The target was the preprotein translocase subunit YajC from Bacillaceae.

Target sequence: MAVVHYFEGRLLVLSRLMDEIPTAGQDIKIKGRKGKVAGVSEKGENIFHVQVTFEPVVKRQALLSDNKKKRR

Starting nanobody (VHH) binder, numbered sequentially along the chain: QGQLVESGGGLVQPGGSLRLSCADAGDDYEDIESAWYRQAPGKERELVARIILESYINYADFVKGRFTISRDNAKSTLYLQMNSLKPEDTAMYYCARRGIGRYSGEIKSYWGQGTRVTVSA

Here is the predicted structure of the unmutated complex.
Amino acid sequence: MAVVHYFEGRLLVLSRLMDEIPTAGQDIKIKGRKGKVAGVSEKGENIFHVQVTFEPVVKRQALLSDNKKKRR
Amino acid sequence: QGQLVESGGGLVQPGGSLRLSCADAGDDYEDIESAWYRQAPGKERELVARIILESYINYADFVKGRFTISRDNAKSTLYLQMNSLKPEDTAMYYCARRGIGRYSGEIKSYWGQGTRVTVSA
């Protein structure tokens, strides 16, 4: 069992007790944000820091009104 | 610089009770672990109880249900309730805390100066 700290850049985003340590390339979801494990570092006895690259937040554009007209 | 201050130690008869308190001045580090350790004369310091990530509690085997660790986050105070005390519980008791910086990832350890507990027949 290990303490895992997840980082976005320099920002700590989550700390968890885990039985298994994440591996680089692994898909992950933290507080509803999707991302990938970019790297894993051991920082002490049973303490791991995990860098995560999150998917960009895509700004939603207002969708144009769909002119649903039946074609005849 | 000690930012942890223990209190509540003293002399007690076997079977008695004590409640230890540990006041934390607080800082911007998030808690990883809050713990009590003890050290009897001539022995190595040993873990008594710990709270990890404010949720997981672990007790040393010798505690056998006699002690309860708790934390009052509003007062930044850690407690150890010790019941059914035995002469072998005689030791200096230390409060310990480990924190991590939100923006640095720096891990910082804090230790108190200790409070003496003596259980004497």
């Amino acid at each position: 069992m290990a303490v895992v700290h997840y980082f976005e850049g320099r920002l700590l985003v989550l700390s968890r007790l885990m039985d298994e340590i994440p591996t680089a390339g692994q898909d992950i979801k933290i507080k509803g944000r999707k991302g990938k494990v970019a790297g894993v570092s051991e920082k002490g006895e049973n303490i791991f820091h995990v860098q995560v690259t999150f998917e960009p937040v895509v700004k939603r554009q207002a969708l144009l009104s769909d002119n649903k007209k039946k074609r005849r | 610089q000690g930012q942890l201050v223990e209190s509540g130690g003293g002399l007690v008869q076997p079977g008695g009770s004590l409640r230890l308190s540990c006041a934390d001045a607080g800082d911007d580090y998030e808690d990883i672990e809050s713990a009590w350790y003890r050290q009897a004369p001539g022995k190595e310091r040993e873990l008594v109880a710990r709270i990890i990530l404010e949720s997981y509690i672990n007790y040393a085997d010798f505690v056998k249900g006699r002690f309860t660790i708790s934390r009052d986050n509003a007062k930044s105070t850690l407690y150890l309730q010790m019941n059914s005390l035995k002469p072998e519980d005689t030791a200096m008791y230390y409060c310990a805390r480990r924190g991590i910086g939100r923006y640095s990832g720096e891990i910082k350890s804090y230790w108190g100066q200790g409070t003496r507990v003596t259980v004497s027949a």

All structures and effects on binding described here were predicted by a model, and none was measured in the laboratory.

In round 1, the binder's CDR3 loop received Ser104→Gly, and the variant outperformed the starting design in silico. The starting nanobody could not be placed reliably on the target, whereas the backbone of Gly104 formed a hydrogen bond with the backbone of target Arg10. Glycine can adopt conformations that are awkward for other residues, which may have let the loop align for this bond. The variant became the baseline, the design on which further mutations were made and against which they were judged.

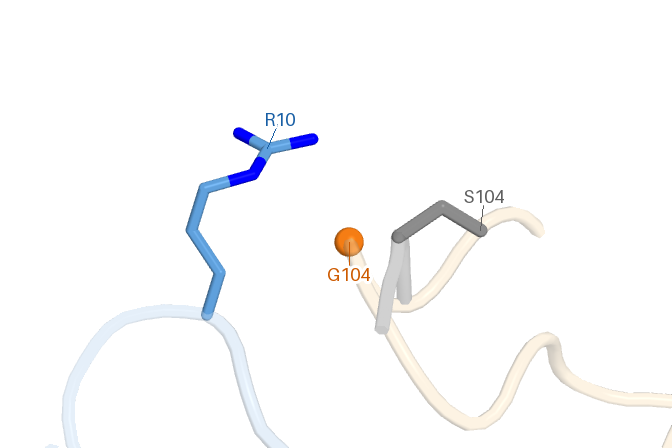
Ser104→Gly beside target Arg10, with the old side chain in gray, the new residue in orange and the target in blue. Each close-up shows one of several predicted models, with close polar atoms joined by dashes; the text follows the consensus of the predictions, so the two can differ.

Round 2 combined Ile32→Pro in CDR1 with Ser109→Tyr in CDR3, and the pair underperformed by a wide margin in silico. Binder Ile32 had rested against target His5, while Ser109 had made no lasting contact. The variant had no dependable pose. Proline may have removed useful packing or distorted CDR1, but its effect could not be separated from the tyrosine's, and both were dropped.

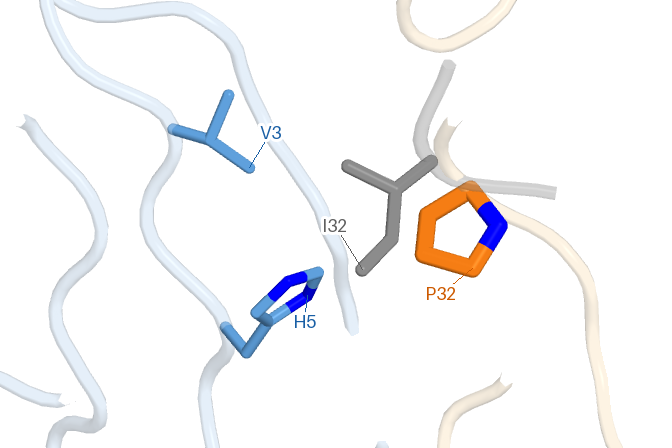
Ile32→Pro, shown with target Val3 and His5.

Round 3 tried Ile100→Val in CDR3, which underperformed the baseline in silico and was not kept. Binder Ile100 had also lain against target His5, and with valine the model no longer settled on a binding mode. Valine is one carbon smaller, so the interface at this stage may have had little packing to spare.

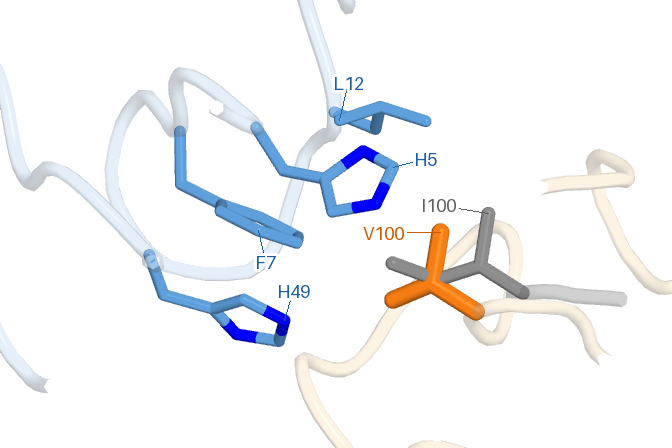
Ile100→Val among target His5, Phe7, Leu12 and His49.

With Ile32→Phe in round 4, the design outperformed the baseline in silico. Isoleucine had reached only target His5, but phenylalanine covered target Val3, His5 and Ile47, all in strands. A broad aromatic ring suits a patch of aliphatic side chains and histidine, and the wider nonpolar contact probably explained the gain. Phe32 joined Gly104 in the baseline.

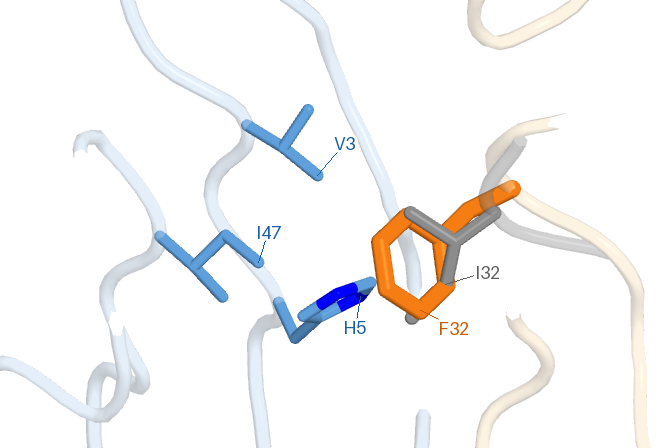
Ile32→Phe with target Val3, His5 and Ile47.

Round 5 introduced Arg102→Pro in CDR3, and this variant heavily underperformed in silico. The main chain of binder Arg102 had been hydrogen-bonded to that of target Leu12, and after the mutation no trustworthy pose emerged. Proline restricts backbone geometry, and the loop as it then stood may have accommodated it poorly. Arginine stayed.

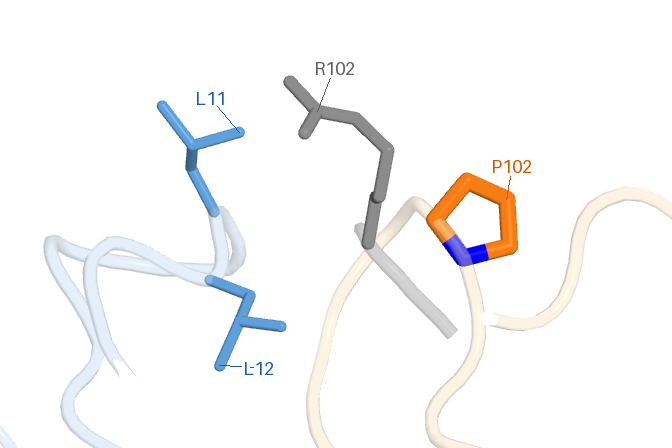
Arg102→Pro near target Leu11 and Leu12, with the variant overlaid on the earlier design's pose.

Phe32→Arg, in round 6, underperformed sharply in silico. The ring's packing against target Val3, His5 and Ile47 gave way to an uncertain placement of the whole binder. Arginine is large, but its charged end is costly to bury against valine and isoleucine, which suggested that size alone did not satisfy this patch. The baseline kept Phe32.

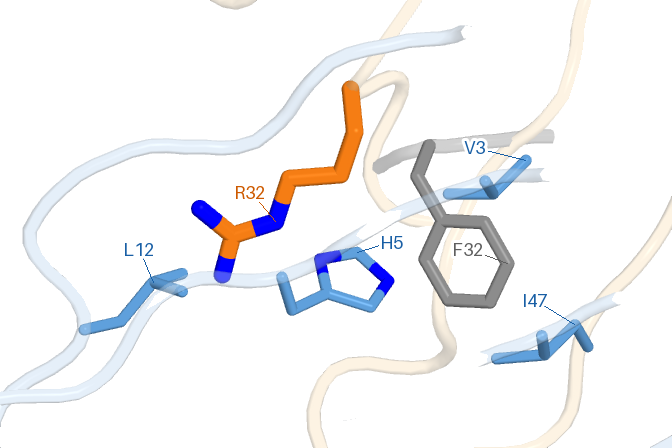
Phe32→Arg alongside target Val3, His5, Leu12 and Ile47.

Round 7 paired Ile100→Val with Lys108→Arg, both in CDR3, and together they outperformed the baseline in silico. Binder Ile100 had contacted target His5 and Phe7, while valine kept only His5. Neither lysine nor arginine at 108 engaged the target steadily. Elsewhere, binder Glu30 gained packing against target Leu12 and binder Ile107 against target His49, while binder Tyr56 lost its contact with target Met1.

The loops may have settled differently on the surface. Valine had been unfavorable alone in round 3, but it now had both Phe32 and Arg108 for company, so the gain could not be assigned to one mutation. Val100 and Arg108 were carried forward.

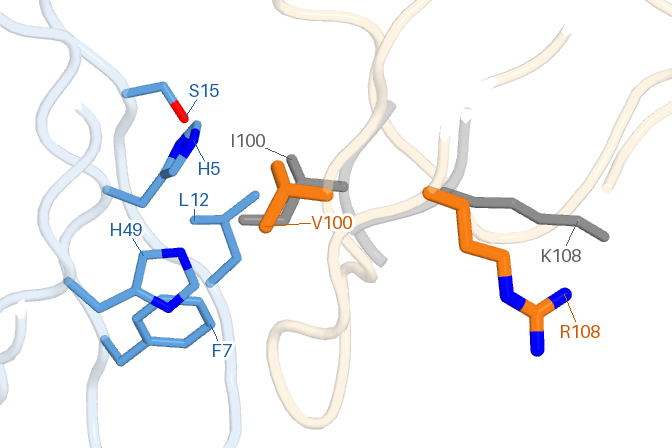
Ile100→Val and Lys108→Arg with target His5, Phe7, Leu12, Ser15 and His49.

In round 8, the CDR3 mutations Gly99→Ala and Gly101→Asn greatly underperformed in silico. Binder Gly99 had lacked a stable contact and Gly101 had only brushed target Phe7 and Leu12, yet the variant could not be positioned with confidence. Lost contacts explained little here, and reduced loop flexibility was a more plausible cause. Both glycines remained.

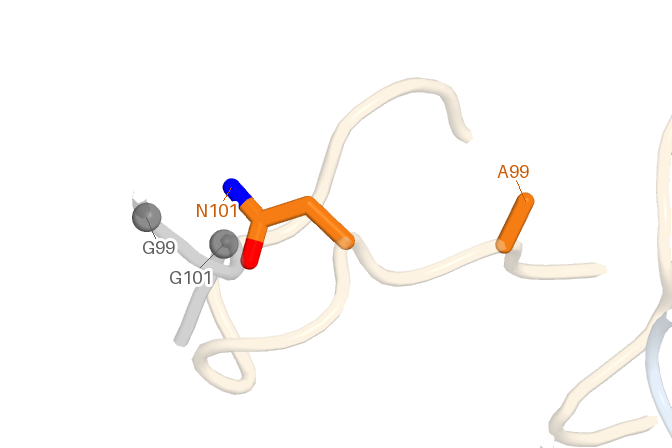
Gly99→Ala and Gly101→Asn, with no target residue near enough to draw.

Round 9 brought Phe32→Met together with Leu53→Val in CDR2, and the result underperformed severely in silico. Binder Phe32 had covered target Val3, His5 and Ile47, and binder Leu53 had nestled against target Ser15, Arg16 and Leu17. No reliable pose survived the change. Losing the flat ring, shortening the leucine or both could have loosened the fit, and neither mutation was retained.

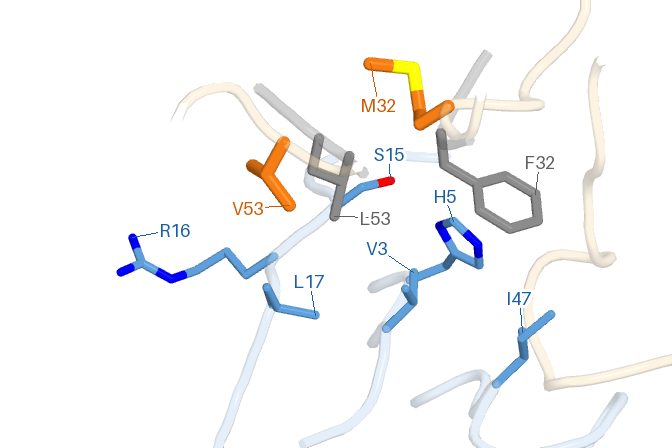
Phe32→Met and Leu53→Val, overlaid on the earlier design's pose, with target Val3, His5, Ser15, Arg16, Leu17 and Ile47.

Round 10 made four mutations: Glu30→Tyr in CDR1, and Val100→Ile, Tyr103→Ser and Gly104→Ser in CDR3. In silico, the combination underperformed the baseline and was set aside. Binder Tyr30 preserved the contact with target Leu12, and Ile100 extended its reach from target His5 to Phe7 and His49. However, binder Tyr103 had leaned on target Arg10, whereas Ser103 merely grazed target Arg10 and Leu11. Ser104 likewise made only faint contact in place of the backbone bond to Arg10. These losses may have outweighed the extra packing.

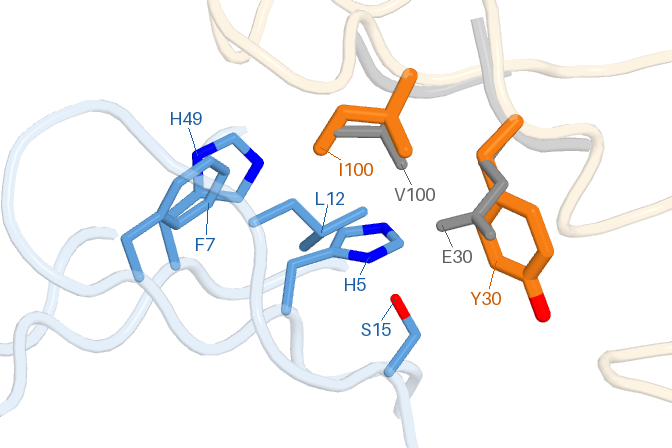
Val100→Ile and Glu30→Tyr with target His5, Phe7, Leu12, Ser15 and His49.

Tested alone in round 11, Tyr103→Ser underperformed in silico. Packing against target Arg10 dwindled to a glancing touch. A tyrosine ring can lie along an arginine side chain, and serine was probably too small to offer a comparable surface. This mutation could therefore have contributed to the previous round's loss, and Tyr103 was kept.

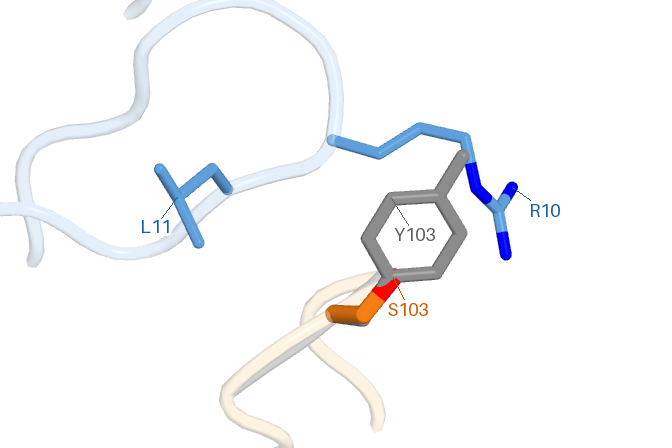
Tyr103→Ser next to target Arg10 and Leu11.

Round 12 applied Gly101→Asn by itself, and the variant roughly matched the baseline in silico. Like glycine, asparagine only skimmed target Phe7 and Leu12, although binder Tyr56 regained its contact with target Met1. The baseline did not change. Since asparagine was tolerated, the loss in round 8 more likely arose from Gly99→Ala or from replacing both glycines at once.

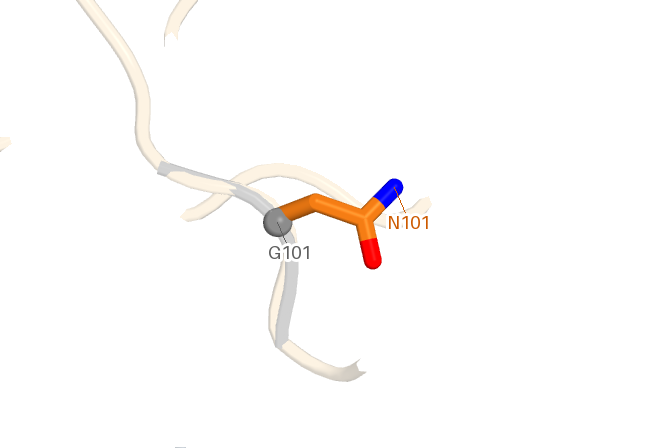
Gly101→Asn, with no target residue within drawing range.

In round 13, a variant carrying Phe32→Gly and Tyr103→Thr underperformed by a large margin in silico and was discarded. One binder ring had covered target Val3, His5 and Ile47, and the other had lain against target Arg10. Without them, the model found no convincing pose. Earlier single mutations suggested that both losses mattered, though their shares here were unknown.

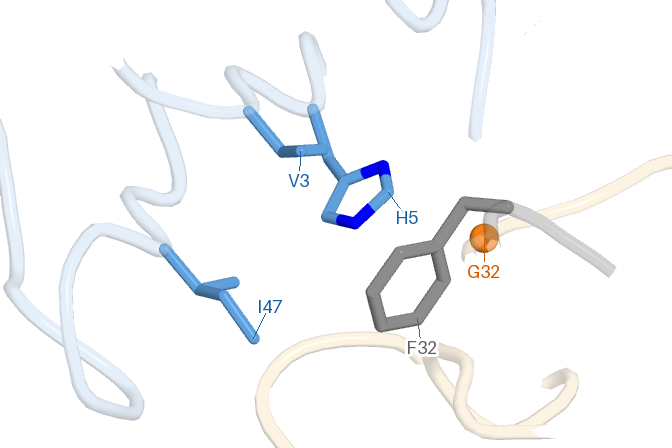
Phe32→Gly, superimposed on the earlier design's pose, with target Val3, His5 and Ile47.

Round 14 combined Phe32→Tyr, Arg102→Pro, Gly104→Ser and Ile107→Tyr, a set that strongly underperformed in silico. Binder Tyr32 still covered target Val3, His5 and Ile47, and Pro102 kept the backbone bond to target Leu12. In CDR3, Tyr107 retained isoleucine's packing against target Ile47 and His49, added target His5, and hydrogen-bonded to both histidines. Binder Tyr56 also picked up target Met1.

The evident loss was at binder Ser104, where the backbone bond to target Arg10 again faded to a light touch. That may have contributed, but the contacts did not fully explain so large a drop. None of the four mutations was adopted.

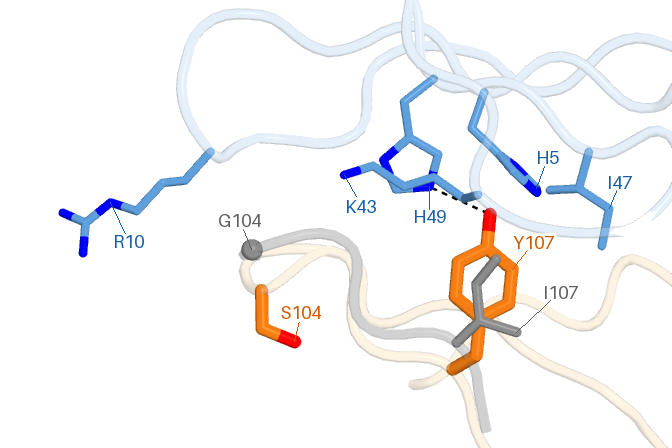
Ile107→Tyr and Gly104→Ser with target His5, Arg10, Lys43, Ile47 and His49.

Gly101→Pro followed in round 15 and underperformed the baseline greatly in silico. Both residues made only marginal contact with target Phe7 and Leu12, so the contacts offered no explanation. Because asparagine had been tolerated here, proline's rigid ring or missing backbone NH was a likelier problem than the mere presence of a side chain. The mutation was dropped.

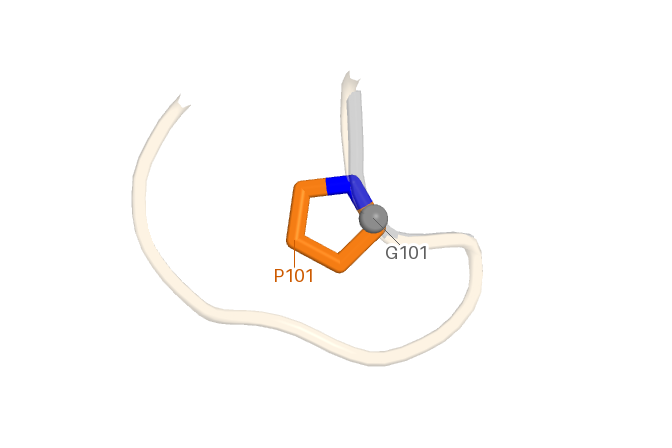
Gly101→Pro, with no target residue close enough to appear.

Round 16 joined Gly101→Ile to Ile107→Thr, and in silico the design underperformed heavily. Binder Ile101 had no persistent contact, losing even glycine's light touch on target Phe7 and Leu12. Binder Ile107 had sat against target Ile47 and His49, but the smaller, more polar threonine scarcely reached His49. Lost nonpolar packing was a plausible cause, as was strain from a branched residue at 101. The baseline stood.

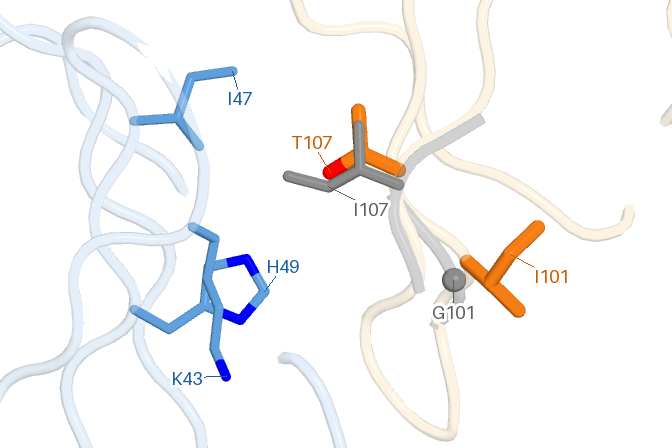
Ile107→Thr and Gly101→Ile with target Lys43, Ile47 and His49.

Round 17 introduced Glu30→Val, Glu54→Asp, Gly101→Asn and Arg102→Pro, and this variant outperformed the baseline in silico. Binder Pro102 kept the backbone hydrogen bond to target Leu12 and also packed against that residue. Proline cannot donate such a bond, but its carbonyl can accept one, and its nonpolar ring suits leucine. Binder Val30 gave up glutamate's contact with target Leu12, Asn101 just brushed target Phe7, and Tyr56 regained target Met1. Position 54, in CDR2, had no stable contact before or after.

Proline at 102 had accompanied large losses in rounds 5 and 14, so its effect apparently depended on the surrounding sequence. The changes at 30 or 101 may have helped it fit, but no variant isolated this. All four mutations were kept.

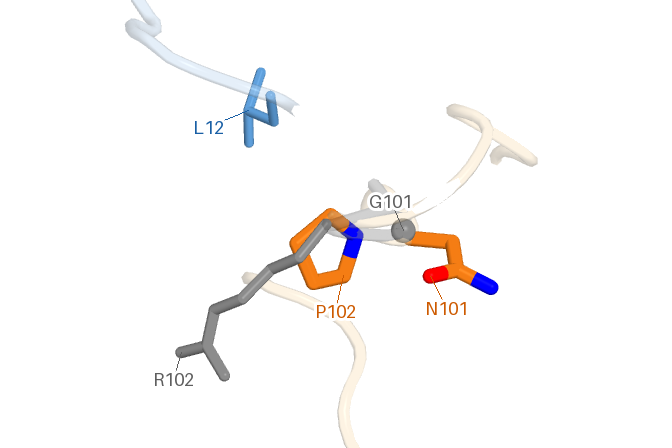
Arg102→Pro and Gly101→Asn beside target Leu12.

The round 17 design was the best overall and far outperformed the starting nanobody in silico, although its predicted interface was only moderately confident. It carried Glu30→Val, Ile32→Phe, Glu54→Asp, Ile100→Val, Gly101→Asn, Arg102→Pro, Ser104→Gly and Lys108→Arg.

Final sequence: QGQLVESGGGLVQPGGSLRLSCADAGDDYVDFESAWYRQAPGKERELVARIILDSYINYADFVKGRFTISRDNAKSTLYLQMNSLKPEDTAMYYCARRGVNPYGGEIRSYWGQGTRVTVSA

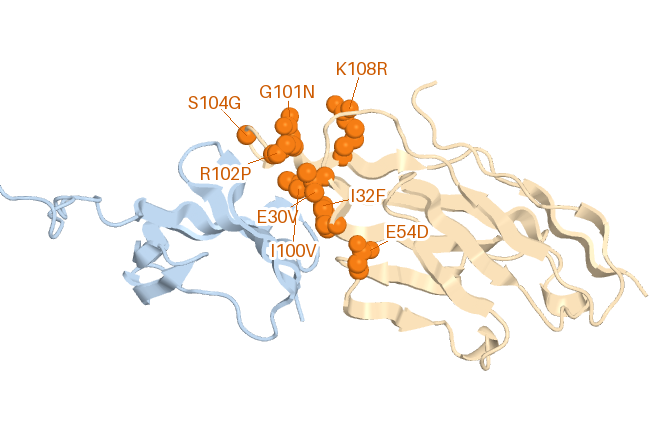
The whole final complex, with the target in pale blue, the binder in pale orange and the side chains that differ from the start as orange spheres.

Against this target, the predictions favored nonpolar packing across the strands, combined with backbone hydrogen bonds from CDR3. Phenylalanine was the preferred residue at binder position 32, where it spanned target Val3, His5 and Ile47. Aliphatic side chains accompanied it, with binder Val100 on target His5 and binder Ile107 on target Ile47 and His49. In the binder's CDR2, Ile52, Leu53 and Tyr56 gathered around target Leu17, with Leu53 also reaching target Ser15 and Arg16, and Tyr56 reaching target Met1. None of these CDR2 positions was varied alone.

For the backbone bonds, the predictions favored glycine at binder position 104, opposite target Arg10, and a residue at 102 positioned to pair with target Leu12. Proline was favorable there only alongside the other round 17 mutations. Tyrosine was preferred over serine at binder position 103, though it was not among the final design's main contacts, and position 101 accepted glycine or asparagine.

The predictions argued against arginine at binder position 32, serine at 103 or 104, and proline at 101. Less certainly, because they came with other mutations, they also disfavored proline, glycine or methionine at 32, valine at 53, alanine at 99 and threonine at 107.